The target is a terminase from Bacteroidota, possibly a single domain of the full protein. Its binding site is a largely helical surface that combines hydrophobic patches with charged side chains and a few loop residues.

Target sequence: MKKEEKEKKIKTEFNKLKKLFKELDKDNDKDKIELANRLIRQVSFMEITLLDLQERINKEGSVDLFEQGSQKMIREHPAVKSYNSMIKNYNATIKQLNDLLPKNEAKVKVDDGFNDFVNNRHD

Starting design, a 64-residue minibinder: MTDEEFVEEILRADRYAKIRLVLAIRFGPLNGPLPEAQARVRSALRAVQKRIKKIKRVLKELRS

Modelled complex:
């Protein structure tokens, strides 16, 4: 992947995630918003870099034949090590983004009274 | 608590639920969730988005 194409894709992913987390602005302090933006920037970079590493591995293989003198051995492609290390950081960053959200519930509530409110409303 | 405050709390909760569902779709487990689990998450996201639209209409009526 060319440098300019990668930078454009990173910016696109950053903007998508920033728009998604816009809802935090209404109920959260400035420090939490700044942390979210930093995490979003990191996730956007890592997401595109992981795709680029995967493309390289797909093209060149996950292992190669390494020759030194008369010895031959199978070794891991360098991009595989980089991928495995970065995917851990990527997953940890996504967890940090989730942790910025209120801890009330991990799923939509079954009944919070909104339907009853609407049905009992009069105009 | 006023009716407006009540509806605002519901809207806030649904907005956070939307973010969690979008993150689950985009950033699920390394190999992605099973197709059945993906379908459930996408269905829940559509339901939350539809409900957010209804909540916003109700909130606008309360403020008018």
């Amino acid at each position: 992947m060319k440098k300019e194409e990668k930078e454009k894709k990173i910016k696109t992913e950053f903007n998508k995630l920033k728009k998604l987390f816009k809802e935090l602005d209404k109920d959260n302090d400035k420090d939490k918003i700044e942390l979210a933006n930093r995490l979003i920037r990191q996730v956007s970079f890592m997401e595109i870099t992981l795709l680029d590493l995967q493309e390289r591995i797909n093209k060149e293989g996950s292992v190669d034949l390494f020759e030194q003198g008369s010895q031959k051995m199978i070794r891991e492609h360098p991009a595989v090590k980089s991928y495995n290390s970065m995917i851990k950081n990527y997953n940890a960053t996504i967890k940090q983004l989730n942790d910025l959200l209120p801890k009330n519930e991990a799923k939509v509530k079954v009944d919070d009274g909104f339907n009853d409110f609407v049905n009992n409303r009069h105009d | 608590m006023t009716d407006e405050e009540f509806v605002e709390e519901i809207l806030r909760a649904d907005r956070y639920a939307k973010i969690r569902l979008v993150l689950a779709i985009r950033f699920g487990p390394l190999n992605g969730p099973l197709p059945e689990a993906q379908a459930r998450v996408r269905s829940a996201l559509r339901a939350v988005q539809k409900r957010i639209k209804k909540i916003k209409r109700v909130l606008k009526e309360l403020r008018s």

All structures and binding outcomes described here were produced by computation, and none was measured. Each step altered the best binder so far, called the parent sequence.

Our calculations indicated that the first step, Phe6 to Tyr, Ile55 to Asn and Glu61 to Gln, was neutral toward complex formation. The binder shifted, and Tyr6 lay against target Val108 instead of Gly113 and Phe117. Asn55 gave up target Phe114, and Gln61 lost the salt bridge to target Arg121. The contacts did not explain why these losses cost so little, and the parent sequence was kept.

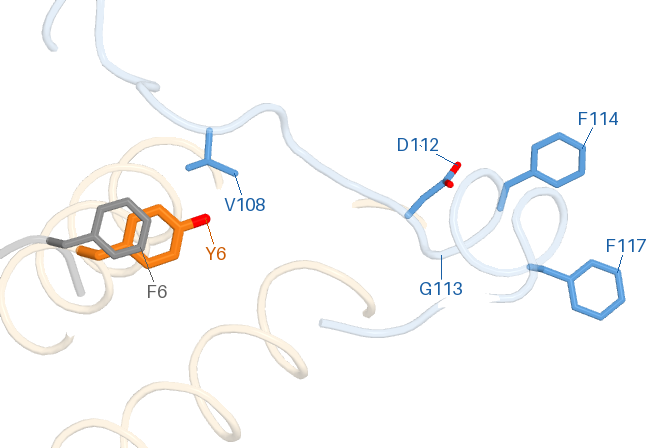
Phe6 to Tyr near target Val108, Gly113 and Phe117, with the old side chain gray, the new one orange and target residues blue. The close-ups each come from a single predicted structure, whose polar contacts are dashed; the discussion ignores those that don't recur across predictions.

After Tyr16 to His, Ala17 to Val and Leu62 to Thr, the binder showed a large predicted loss in affinity. It could no longer be placed reliably. In the parent sequence, Tyr16 lay against target Leu24 and Pro102 and hydrogen-bonded to Asn28, Ala17 grazed target Val108, and Leu62 covered target Phe117. Lost hydrophobic cover or crowding at position 17 could have been responsible.

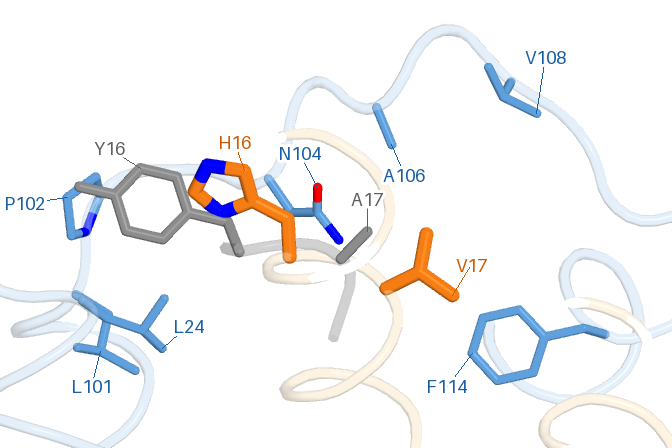
Tyr16 to His and Ala17 to Val near target Leu24, Pro102 and Val108.

With Leu21 to Ala, Leu23 to Phe and Arg51 to Ile, predicted binding went sharply down. No dependable complex emerged. Leu21 had made no lasting target contact, whereas Leu23 had met target Phe21 and Asn98. Arg51 had paired with target Asp112 while resting on Phe114, a charge pairing that isoleucine cannot supply. The three effects could not be separated.

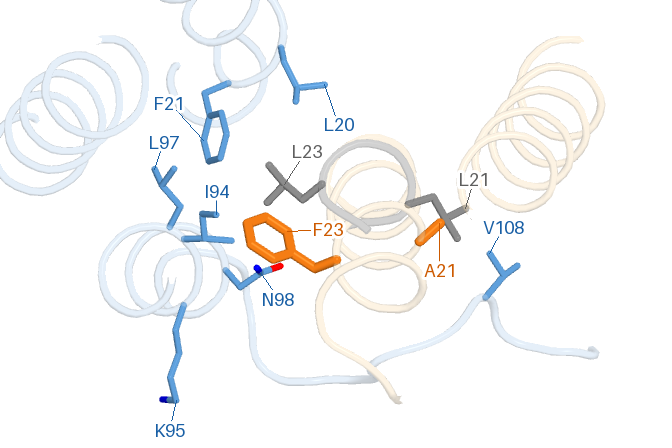
Leu23 to Phe and Leu21 to Ala, superimposed on the parent complex near target Phe21, Ile94 and Asn98.

The Pro29 to Arg change seemed to help greatly in the model. Pro29, in the binder's first helix, had no stable target contact, and Arg29 only brushed target Glu47 and Leu51. Nearby, binder Leu23 gained target Leu97, Arg26 gained a backbone hydrogen bond to target Tyr90, and Phe27 traded target Leu17, Val43 and Tyr90 for Asn91. Proline lacks the amide hydrogen used in helical bonding, so removing it may have let this stretch settle, with a positive charge near Glu47 as a further benefit. This became the parent sequence.

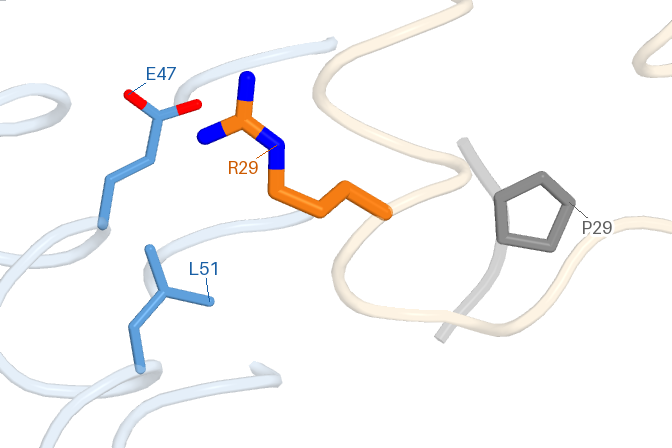
Pro29 to Arg, with the two binders superimposed beside target Glu47 and Leu51.

Leu23 to Ala, Leu30 to Tyr and Val58 to Ile seemed, by prediction, to hurt binding badly. The binder's position became uncertain. Leu23 had sat among target Phe21, Leu97 and Asn98, and Leu30 among target Glu47, Leu50, Leu51 and Tyr90, with a backbone hydrogen bond to Tyr83. Val58 had only skimmed the target around Phe114. Alanine may have left a cavity, or tyrosine may have overfilled its site.

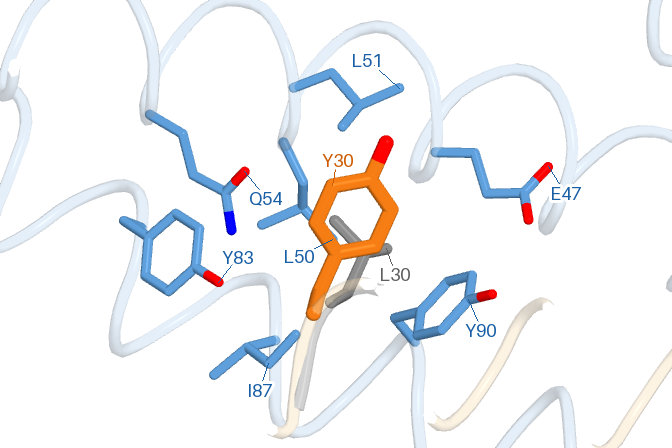
Leu30 to Tyr, superimposed on the parent complex among target Leu50, Leu51, Tyr83 and Tyr90.

Our calculations indicated that Ile10 to Leu, Tyr16 to Trp and Arg20 to Gln strongly disfavored complex formation. Leu10 stayed on target Phe114. Trp16 kept target Leu24, reached Glu105 and bonded to the Pro102 backbone, but left Glu23 and Leu101. Arg20 had hydrogen-bonded to the target backbone at Asn98, Leu101 and Pro102, whereas Gln20 bonded only to Asn98. Binder Leu23 also lost target Phe21. The bulkier ring may have fitted poorly, though it was not tested alone.

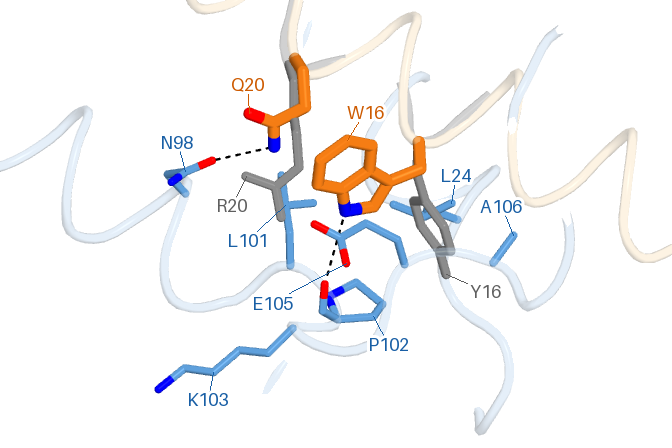
Tyr16 to Trp and Arg20 to Gln near target Leu24, Asn98, Pro102 and Glu105.

After Leu23 to Arg, predicted affinity fell far below that of the parent sequence. No convincing binding mode remained. This single change put a charge where leucine had nestled against target Phe21 and Leu97. Burying arginine there without an acidic partner was probably too costly.

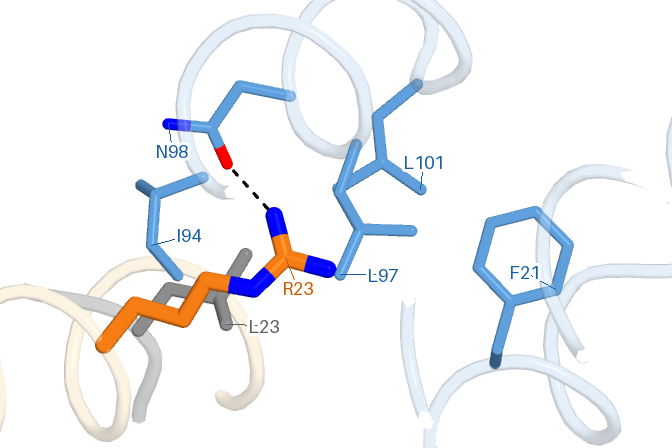
Leu23 to Arg near target Phe21, Ile94, Leu97 and Asn98.

With Arg20 to Ser, Arg26 to Lys and Glu61 to Leu, predicted binding was flat. The binder shifted, and Ser20 kept only a hydrogen bond to target Asn98. Lys26 preserved the salt bridges to target Glu13 and Glu47 and added contact with Ile94. Leu61 lost target Arg121, again suggesting that this bridge was dispensable, although gains and losses may have cancelled. The parent sequence stayed.

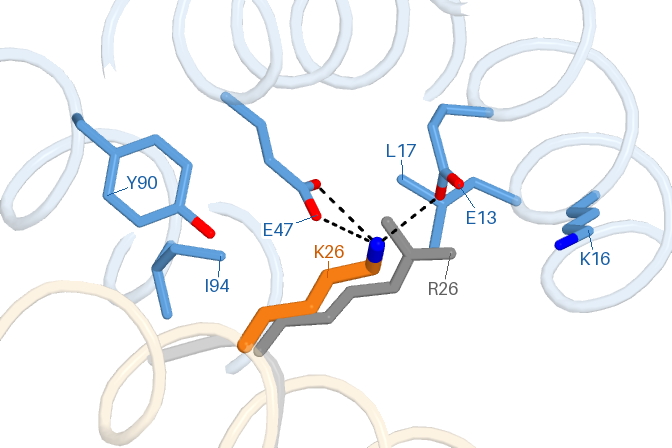
Arg26 to Lys near target Glu13, Leu17, Glu47 and Ile94.

The combination of Tyr16 to Thr, Leu23 to Phe and Arg26 to Lys seemed to help in the calculations. Thr16 only grazed target Leu24, Leu101 and Pro102, so a large ring there was apparently unnecessary. Phe23 spread across target Leu17, Phe21, Ile94 and Leu97, which suggested that phenylalanine alone had not explained the loss in the third step. Lys26 held both salt bridges, though not the backbone bond to target Tyr90. All three changes were carried forward.

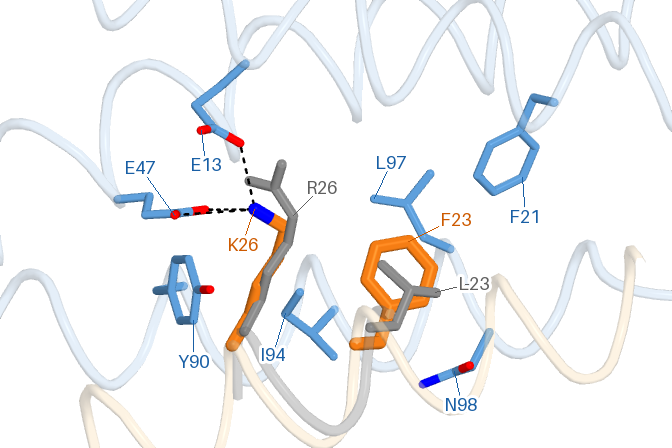
Arg26 to Lys and Leu23 to Phe near target Glu13, Phe21, Glu47 and Leu97.

Reverting Lys26 to Arg seemed to hurt modelled binding. Arginine still bridged target Glu13 and Glu47, but it lost contact with Leu17 and came close to the positive charge of Lys16. Lysine's more compact charged end probably reached the acids with less repulsion. This isolated change supported giving Lys26 some credit for the preceding gain, and it was retained.

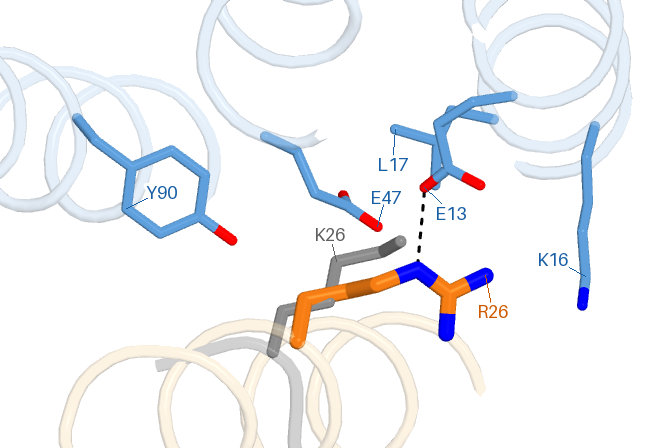
Lys26 to Arg near target Glu13, Lys16, Leu17 and Glu47.

Our calculations indicated that Phe6 to Ala, Ile10 to Val and Ile19 to His heavily disfavored the complex. The model could not settle on a placement. Phe6 had covered target Gly113 and Phe117, Ile10 had met target Asp112 and Phe114, and Ile19 had sat among target Leu20, Phe21, Leu24 and Leu101. Smaller side chains at one patch and a polar ring at the other probably weakened hydrophobic contact.

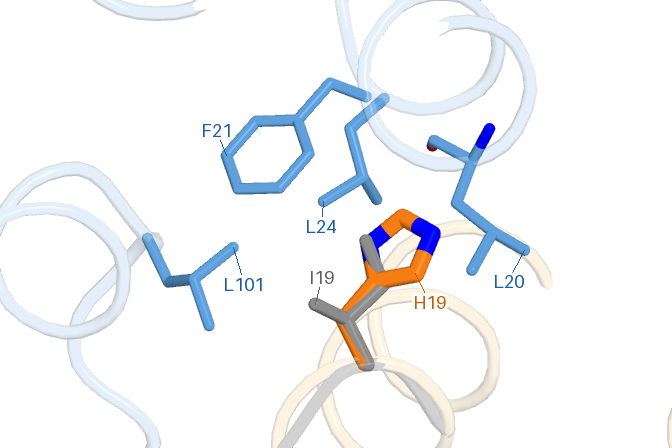
Ile19 to His, superimposed on the parent complex among target Leu20, Phe21, Leu24 and Leu101.

After Phe6 to Met, Ile19 to Glu and Ile55 to Lys, the binder showed a steep loss in computed affinity. Its location on the target was unresolved. Methionine kept position 6 nonpolar, but glutamate brought charge to the hydrophobic cluster around Ile19, and lysine did the same where Ile55 had touched target Phe114. Either charge could have been hard to bury.

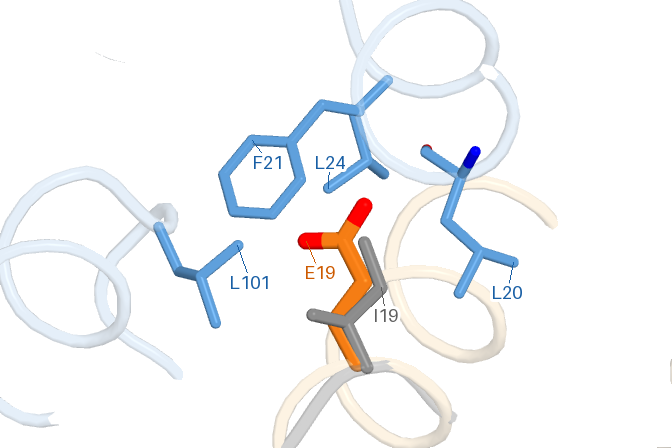
Ile19 to Glu, superimposed on the parent complex among target Leu20, Phe21, Leu24 and Leu101.

With Asp3 to Tyr, Arg15 to Leu and Ile19 to Arg, predicted binding was far down. Again there was no trustworthy structure of the complex. Asp3 had rested on target Phe117, and Arg15 on target Glu23 and Leu24. Histidine, glutamate and arginine at position 19 had now all accompanied large losses, pointing to a need for a nonpolar residue, although none was tested alone.

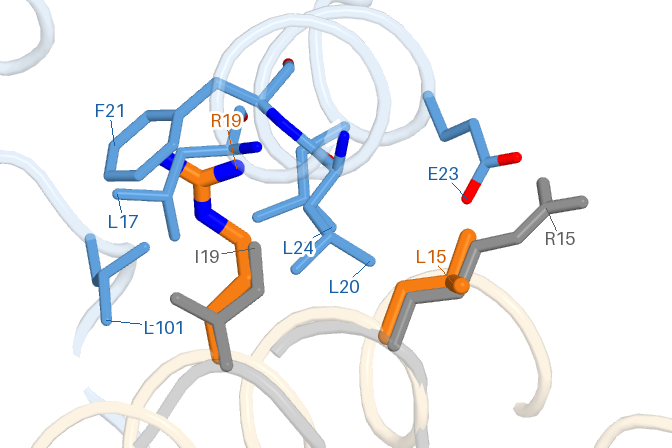
Ile19 to Arg and Arg15 to Leu, superimposed on the parent complex near target Leu20, Phe21, Glu23 and Leu24.

Together, Phe6 to Tyr, Arg51 to Met and Leu62 to Ala seemed to hurt considerably in the model. The binder shifted, leaving Tyr6 and Ala62 without lasting target contacts. Met51 lost the salt bridge to target Asp112 and the contact with Phe114, merely brushing Lys109. Binder Asp3 and Val7 also left target Phe117. Since Tyr6 had been tolerated in the first step, positions 51 and 62 were the likelier causes, though the parent sequence differed.

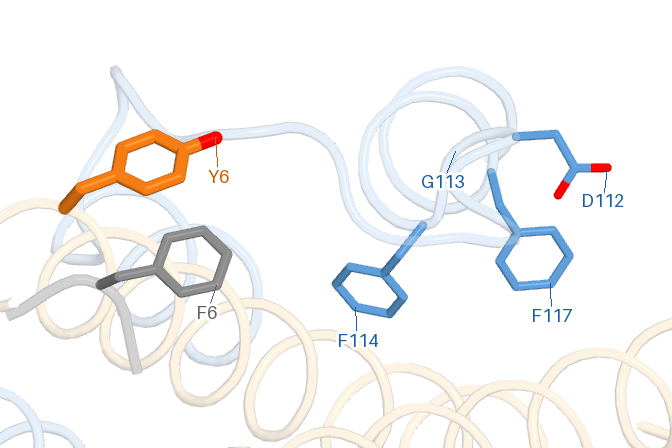
Phe6 to Tyr near target Asp112, Gly113, Phe114 and Phe117.

Phe6 to Leu, Thr16 to Ile and Arg20 to Met seemed to weaken predicted binding. Leu6 fell away from target Gly113 and Phe117. Ile16 made fuller contact with target Leu24, Leu101 and Pro102 and reached Asn104, but Met20, unable to donate a side-chain hydrogen bond, lost the bond to the Pro102 backbone. The added contact at position 16 apparently did not make up for the losses.

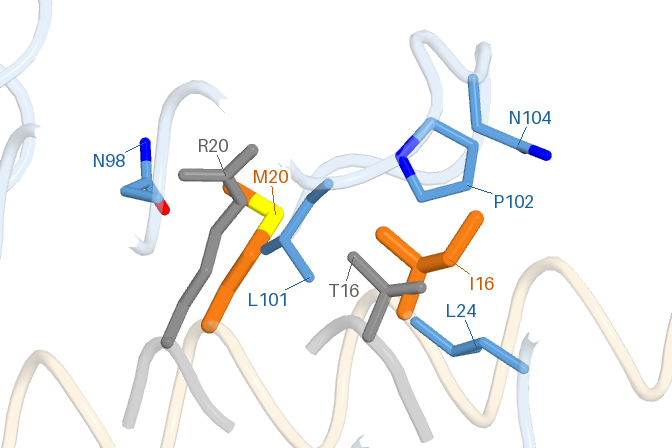
Thr16 to Ile and Arg20 to Met near target Leu24, Leu101, Pro102 and Asn104.

Our calculations indicated that Arg12 to His, Ala13 to Arg and Phe23 to Leu favored complex formation. His12 kept target Lys26, added Leu24 and Pro102, and hydrogen-bonded to the Leu24 backbone. Arg13 formed a salt bridge with target Glu105, where alanine had made no stable contact. Leu23 kept target Ile94 and Leu97 and exchanged Leu17 and Phe21 for Asn98, while binder Lys26 regained its backbone bond to target Tyr90. The new polar contacts plausibly contributed, but none was isolated. All three changes were kept.

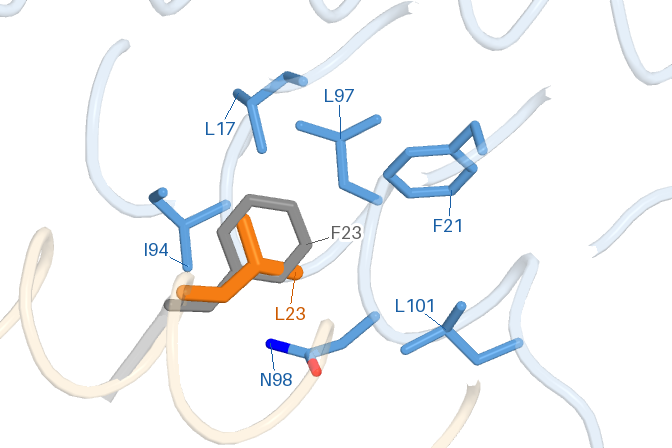
Phe23 to Leu near target Phe21, Ile94, Leu97 and Asn98.

That variant was the best design overall, with a confidently modelled interface and far better predicted binding than the start. It carried His12, Arg13, Thr16, Lys26 and Arg29, the last now forming a salt bridge with target Glu47.

Final design: MTDEEFVEEILHRDRTAKIRLVLAIKFGRLNGPLPEAQARVRSALRAVQKRIKKIKRVLKELRS

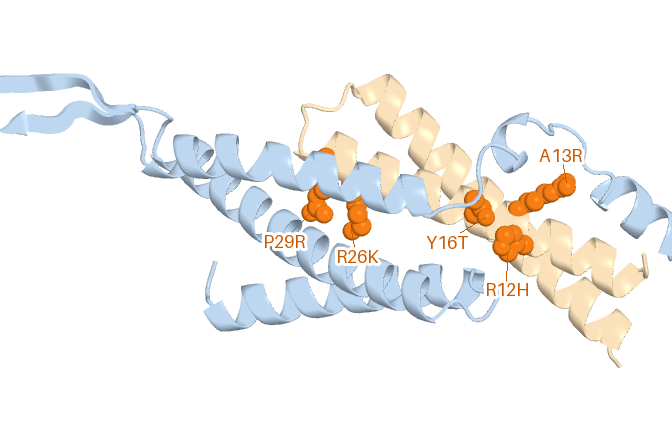
The whole final complex, with the target pale blue, the binder pale orange and side chains that differ from the start as orange spheres.

The predictions favored a binder whose first helix laid nonpolar side chains along the target's hydrophobic surface: isoleucine at 19 against target Leu20, Phe21, Leu24 and Leu101, leucine or phenylalanine at 23 against target Ile94 and Leu97, and leucine at 30 against target Leu50, Leu51 and Tyr90. Binder Phe6, Ile10, Ile55, Val58 and Leu62 covered the patch at target Phe114 and Phe117, although the evidence for each was less direct.

Around these, the predictions favored positive residues facing target acids: lysine over arginine at 26 for Glu13 and Glu47, arginine at 29 for Glu47 and, more tentatively, arginine at 13 for Glu105 and at 51 for Asp112. Histidine suited position 12, threonine sufficed at 16, and the Glu61 salt bridge appeared optional. They argued against proline at 29, arginine at 23, polar or charged residues at 19, and stripping several contacts from the target's aromatic patch at once.